Engineer: The target is a DUF600 family protein from Bacillus: MSFEIKLNRLYHKIAQQISDMIPTEWDSFSFNGEVMEESGGVFFFFKPKNEEQYIYSHYIPKLYSVDKRAYNNELHRLFELAIELQKVFIQNDQEPWFSVTLLKINVN

The starting nanobody is: QVQLVESGGGLVQAGGSLRLSCAASGFTSSGSLRYWYRQAPGKEREWVAAIDWLFDVIEYADSVKGRFTISRDNAKNTVYLQMNSLKPEDTAVYYCYVELLGEYWGQGTQVTVSA

Analyst: Every structure and outcome here is a computational prediction, untested by experiment.

Engineer: I need a binder at least as good as the start. Numbering each chain sequentially, does serine 30 to glutamine in CDR1 clear that bar?

Analyst: No, it is predicted to fall far short. The binder's Ser30 rests against target His12, with a backbone hydrogen bond between them. With glutamine, no reliable binding arrangement emerges, so the longer side chain may not fit these surroundings. Serine stays.

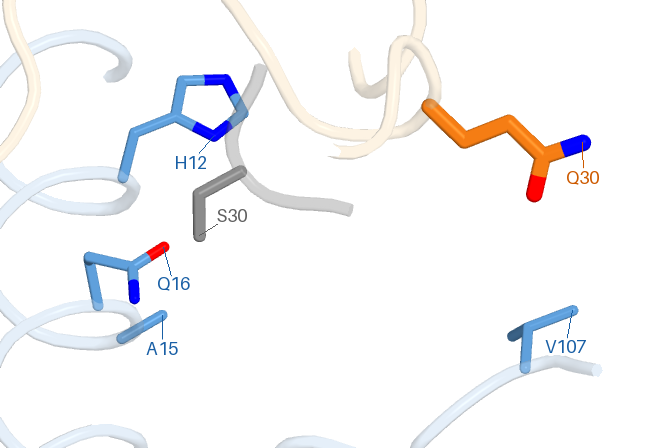
Serine 30 (gray) to glutamine (orange), overlaid on the earlier pose, with target His12, Ala15, Gln16 and Val107 in blue. Dashes in these pictures mark polar contacts in a single prediction; a bond that most other predictions lack is treated as absent in the text.

Engineer: Does phenylalanine 55 to tyrosine in CDR2 strengthen binding?

Analyst: No, predicted binding gets much weaker. The binder's Phe55 lies against target Asn8, and the variant cannot be placed with confidence. Tyrosine adds only a hydroxyl, which may be costly to bury without a partner.

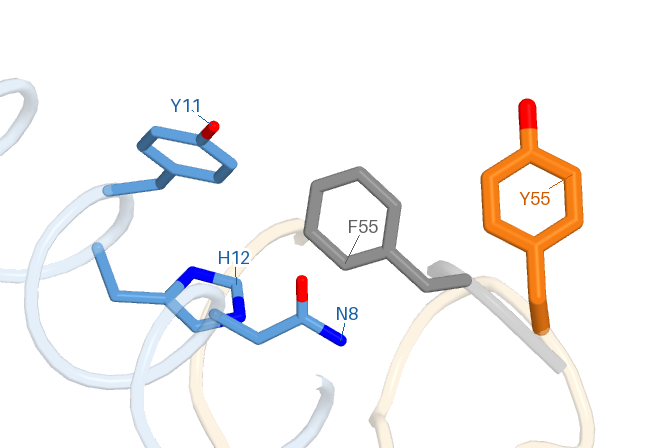
Phenylalanine 55 to tyrosine, overlaid on the earlier pose beside target Asn8, Tyr11 and His12.

Engineer: Where does tyrosine 35 to aspartate in CDR1 stand relative to the working design?

Analyst: Behind it in predicted binding. The tyrosine's packing against target Met1 gives way to a salt bridge with Arg9. Binder Phe55 also gains contact with target His12, and binder Leu100 with His12 and Gln16. Those gains apparently do not repay the loss of an aromatic ring against methionine, so tyrosine stays.

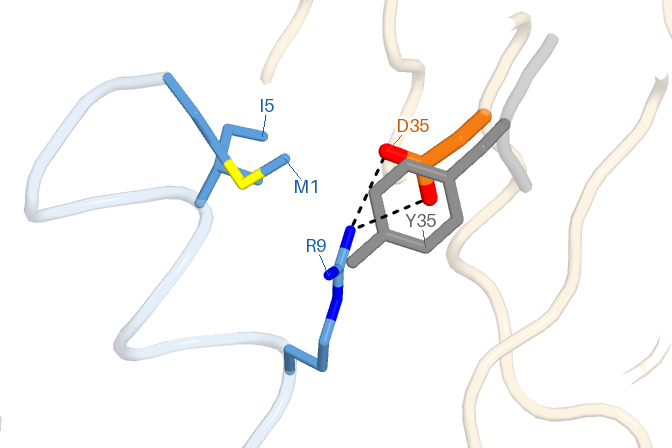
Tyrosine 35 to aspartate, with target Met1, Ile5 and Arg9.

Engineer: Is glutamate 59 to tyrosine in CDR2 at least as good as the working design?

Analyst: No, it is predicted to be far worse. The binder's Glu59 hydrogen-bonds to the side chain and backbone of target Ser2 and packs against Ser2 and Ile5. The variant's pose is uncertain, perhaps because a bulky ring with a hydroxyl cannot reproduce the carboxylate's bonding.

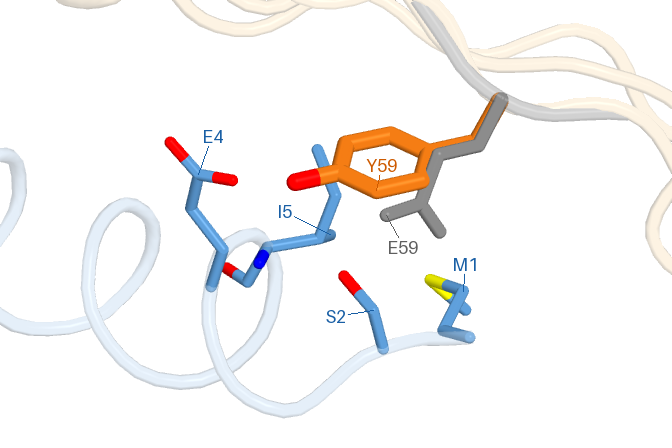
Glutamate 59 to tyrosine, overlaid on the earlier pose beside target Met1, Ser2, Glu4 and Ile5.

Engineer: Does leucine 100 to methionine in CDR3 improve binding?

Analyst: No, modelled binding weakens sharply. The binder's Leu100 only grazes target Lys13, yet methionine leaves the complex unresolved. That faint contact does not explain so large a loss.

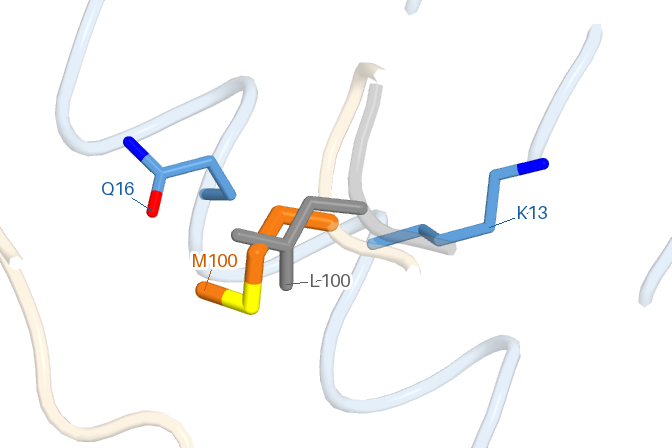
Leucine 100 to methionine, with target Lys13 and Gln16.

Engineer: How does glutamate 59 to serine compare with the working design?

Analyst: It is predicted to be far behind, with no dependable pose. Serine can form hydrogen bonds, but is probably too short to reach target Ser2 and cover Ile5. Together with the tyrosine result, this suggests that both glutamate's reach and its carboxylate matter.

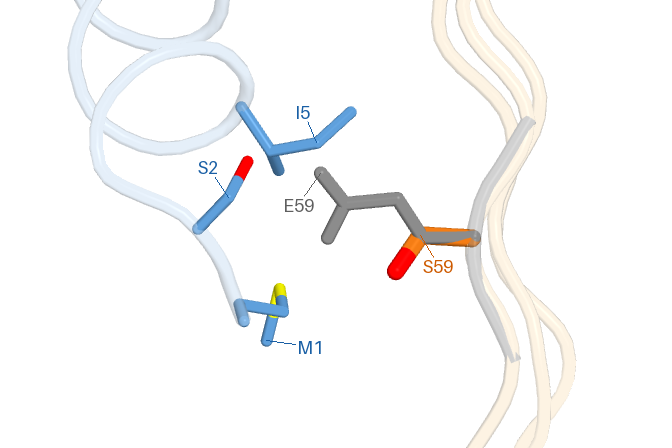
Glutamate 59 to serine, overlaid on the earlier pose beside target Met1, Ser2 and Ile5.

Engineer: Does valine 57 to proline in CDR2 at least match the working design?

Analyst: No, it falls far short in the prediction. The binder's Val57 sits against target Glu4 and Ile5, while the variant finds no convincing placement. Proline restricts the backbone and removes its amide hydrogen, which could distort this part of CDR2.

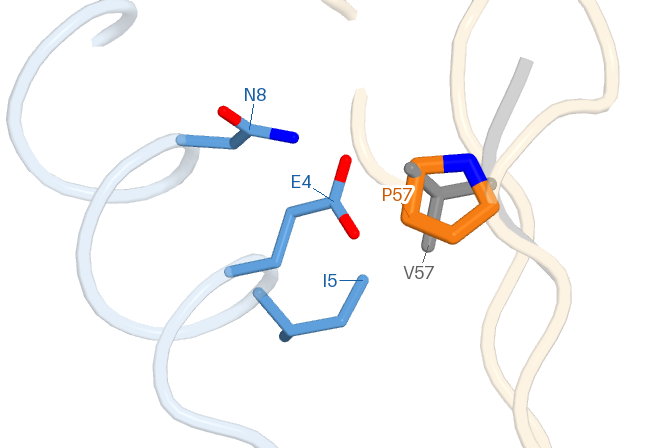
Valine 57 to proline, overlaid on the earlier pose beside target Glu4, Ile5 and Asn8.

Engineer: Does serine 32 to arginine in CDR1 make binding stronger?

Analyst: No, binding is expected to be much weaker. The binder's Ser32 hydrogen-bonds to target His12, and no trustworthy contacts emerge for arginine. A long, positive side chain may crowd a spot that suits a small hydroxyl.

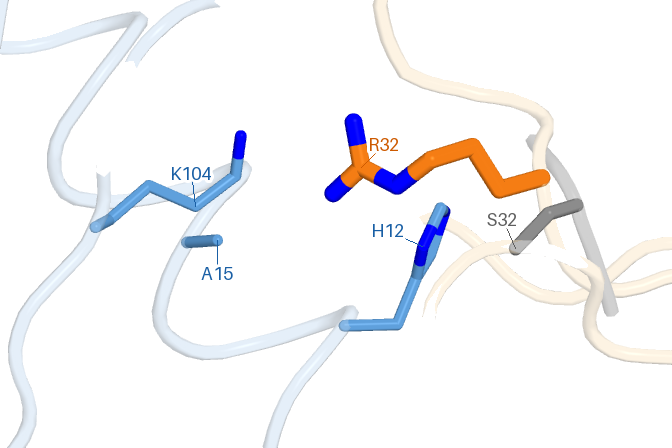
Serine 32 to arginine, with target His12, Ala15 and Lys104.

Engineer: Where does aspartate 52 to leucine in CDR2 stand?

Analyst: Far behind the working design in predicted binding. The binder's Asp52 also hydrogen-bonds to target His12. Leucine has a similar branched shape but no polar tip to make that bond, which may be why the variant has no settled pose.

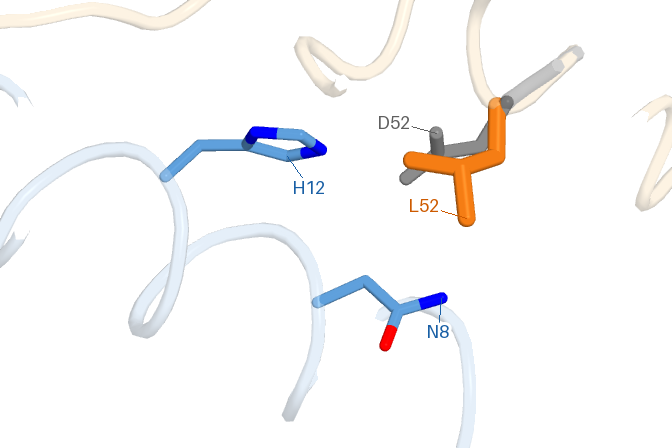
Aspartate 52 to leucine, overlaid on the earlier pose beside target Asn8 and His12.

Engineer: Does valine 57 to lysine meet the standard of the working design?

Analyst: No, it is predicted to miss by a wide margin. Lysine could in principle pair with target Glu4, but no reliable complex supports that. Valine's compact, nonpolar fit against Glu4 and Ile5 seems to matter more than an opposite charge.

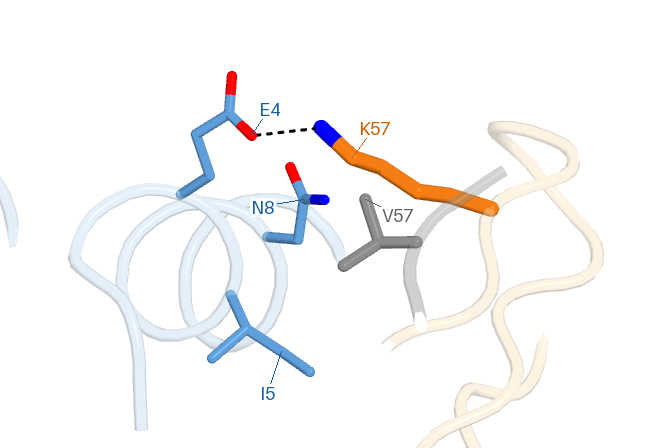
Valine 57 to lysine, with target Glu4, Ile5 and Asn8.

Engineer: Does leucine 54 to glutamine in CDR2 strengthen binding?

Analyst: Yes, it strengthens predicted binding. Glutamine keeps leucine's packing against target His12 and adds a hydrogen bond to Lys104, on a target strand. Other binder residues shift too: Leu33 trades target His12 for Asn8, Phe55 does the reverse, and Leu100 gains His12. An amide plausibly suits the lysine's charged tip better than a hydrocarbon does, though the repacking may also contribute. This becomes the working design.

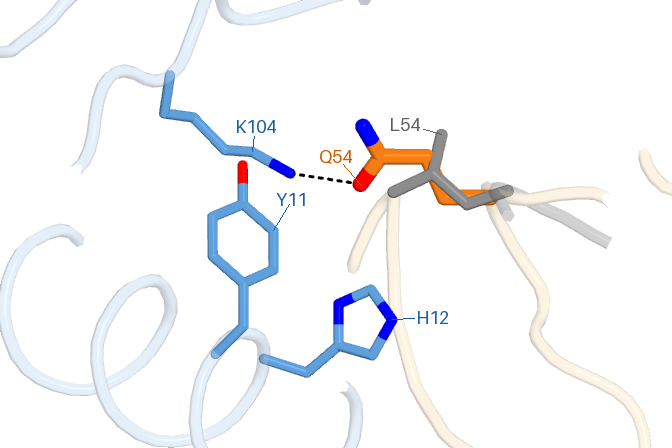
Leucine 54 to glutamine, with target Tyr11, His12 and Lys104.

Engineer: Where does glutamate 99 to serine in CDR3 stand against that design?

Analyst: Far behind, by prediction. The binder's Glu99 packs against target Arg9 and Lys13 and forms salt bridges with them. The variant cannot be positioned reliably, probably because short, neutral serine cannot engage this positive stretch of helix.

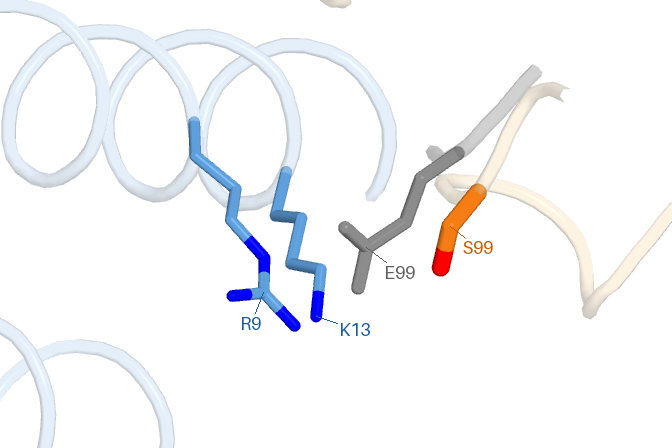
Glutamate 99 to serine, overlaid on the earlier pose beside target Arg9 and Lys13.

Engineer: Is serine 32 to leucine at least as good as the working design?

Analyst: No, its computed binding falls far short. The binder's Ser32 now only brushes target His12, yet leucine leaves the pose in doubt. As with arginine, extra bulk is a plausible cause.

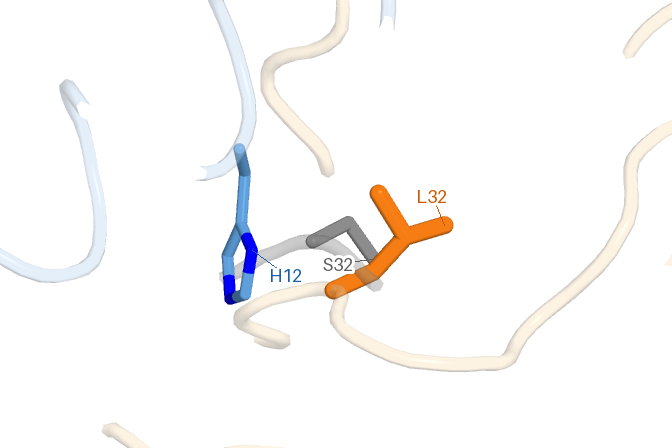
Serine 32 to leucine, with target His12.

Engineer: Does serine 30 to glutamine strengthen the binding of the current working design?

Analyst: Yes, predicted binding becomes much stronger. Here the binder's Ser30 hydrogen-bonds to target Lys104. Glutamine makes backbone hydrogen bonds with target Gln16 and Lys104, hydrogen-bonds to Asn106 and the backbone of Val107, and packs against Trp26, Lys104, Asn106 and Val107. In exchange, binder Ser29 loses its hydrogen bond to target Gln16, and binder Gln54 and Glu99 stop packing against target His12 and Arg9, respectively.

The same replacement fares very badly alongside binder Leu54, so its value depends on Gln54. That residue may seat the nanobody where a longer polar side chain can reach the target's strand and adjoining loop. Both glutamines are carried forward.

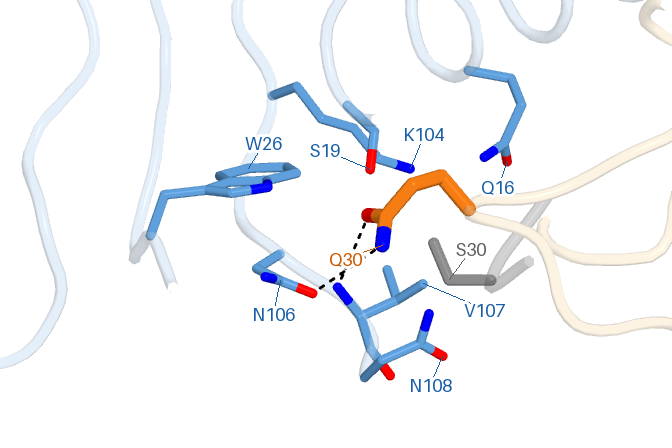
Serine 30 to glutamine, with target residues including Gln16, Trp26, Lys104, Asn106 and Val107.

Engineer: How does threonine 28 to asparagine in CDR1 compare with that design?

Analyst: It is predicted to trail far behind. The binder's Thr28 lightly touches target Gln16 and Asn108, while asparagine holds no lasting contact. Binder Gln30 also loses its packing against target Trp26 and its backbone hydrogen bonds with Gln16 and Lys104. Threonine may therefore help shape the loop that presents Gln30.

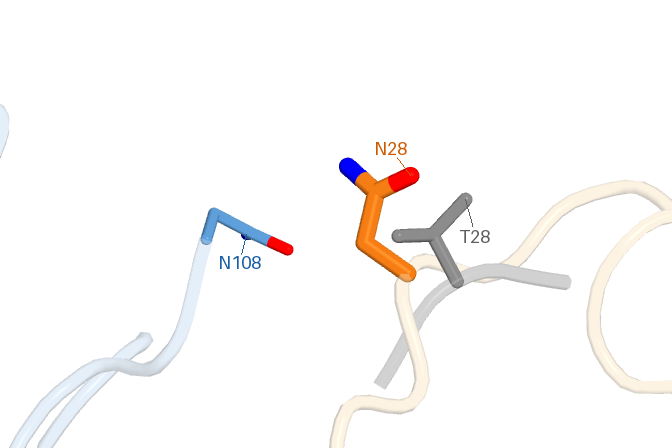
Threonine 28 to asparagine, with target Asn108.

Engineer: Does leucine 33 to phenylalanine in CDR1 clear the bar set by the working design?

Analyst: No, the prediction puts it far below. The binder's Leu33 nestles against target Ile5, Asn8 and Arg9, and phenylalanine yields no credible arrangement. Both are hydrophobic, so the ring's size or flat shape is the likely problem.

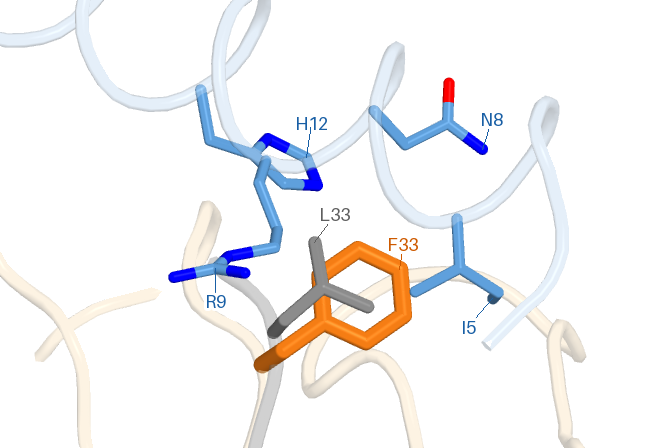
Leucine 33 to phenylalanine, with target Ile5, Asn8, Arg9 and His12.

Engineer: Does leucine 33 to tyrosine improve binding?

Analyst: No, modelled binding is much weaker, and the pose is again uncertain. A hydroxyl might suit target Asn8 or Arg9, but it comes on the same rigid ring. Both aromatic replacements suggest that this helix surface fits the smaller, branched leucine better.

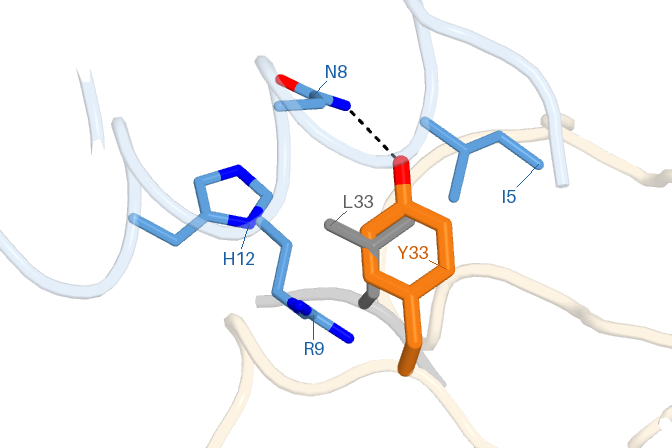
Leucine 33 to tyrosine, with target Ile5, Asn8, Arg9 and His12.

Engineer: Where does serine 32 to tyrosine stand relative to the working design?

Analyst: Far behind in expected binding. Serine's light touch on target His12 gives way to a poorly defined complex. Arginine, leucine and tyrosine differ in chemistry but are all larger than serine, which points to limited room.

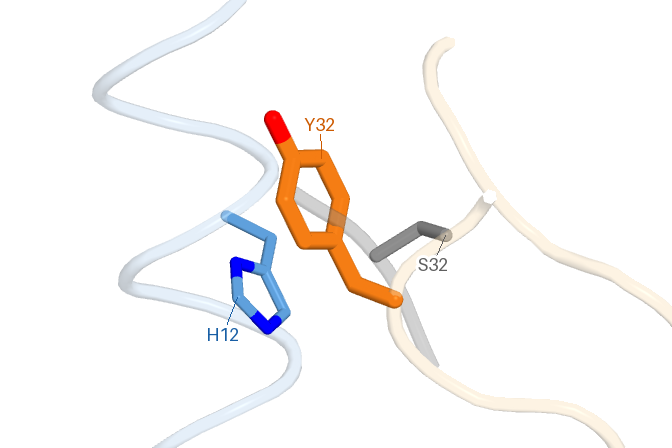
Serine 32 to tyrosine, with target His12.

Engineer: Does valine 57 to alanine at least equal the working design?

Analyst: No, it is predicted to fall far short, with no secure placement. Alanine probably offers too little surface to cover target Glu4 and Ile5. With proline and lysine also unfavorable, the position seems to need valine's size and branching.

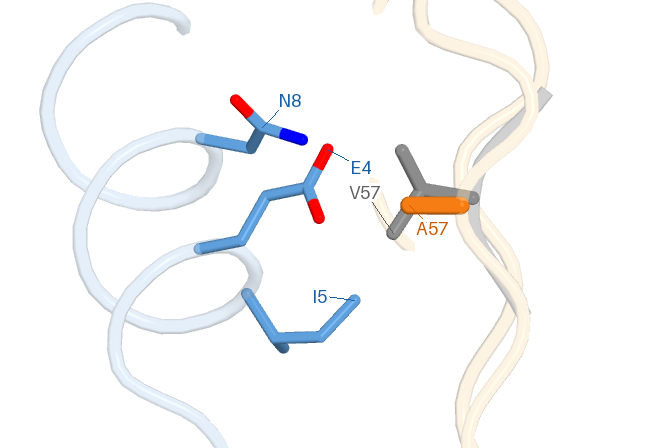
Valine 57 to alanine, with target Glu4, Ile5 and Asn8.

Engineer: Which design is best overall?

Analyst: The one combining leucine 54 to glutamine with serine 30 to glutamine. It is predicted to bind far better than the start, with a confidently modelled interface. Its sequence is: QVQLVESGGGLVQAGGSLRLSCAASGFTSQGSLRYWYRQAPGKEREWVAAIDWQFDVIEYADSVKGRFTISRDNAKNTVYLQMNSLKPEDTAVYYCYVELLGEYWGQGTQVTVSA

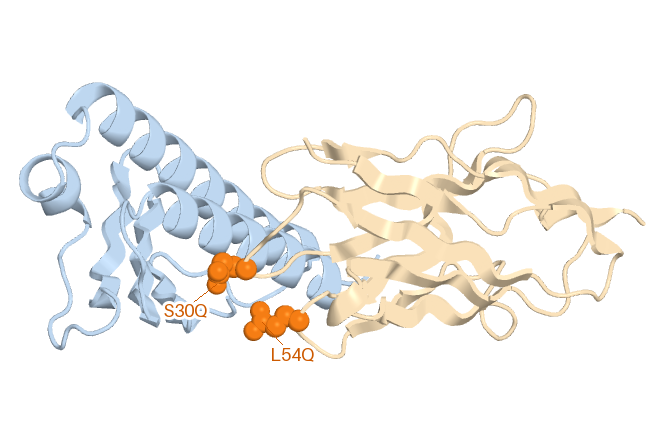
The whole final complex, with the target pale blue, the binder pale orange, and binder Gln30 and Gln54 as orange spheres.

Engineer: What does this target want from a binder?

Analyst: The predictions favor glutamine at binder position 54, bonding to target Lys104, and with it glutamine at 30, reaching Trp26, Lys104, Asn106 and Val107. They favor acidic binder residues at the other polar sites: Glu99 for target Arg9 and Lys13, Asp52 for Asn8 and His12, and Glu59 for Ser2.

Closely fitted hydrophobic side chains cover the target's helix. Binder Leu33 meets Ile5, Asn8 and Arg9, binder Val57 meets Glu4 and Ile5, and binder Phe55 meets Tyr11 and His12. The binder's Leu100 and Leu101 lie over target Lys13 and Gln16, while its Tyr35 and framework Trp47 cover Met1, though no trial tests Trp47 or Leu101.

In the binder, the predictions disfavor bulk at 32, aromatic rings at 33, aspartate at 35, removing those acids, and proline, lysine or alanine at 57. Even mild replacements at 28, 55 and 100 are costly where tried, so a faint contact does not mean a position is free to change. A rejected replacement can still deserve another trial once the interface around it shifts.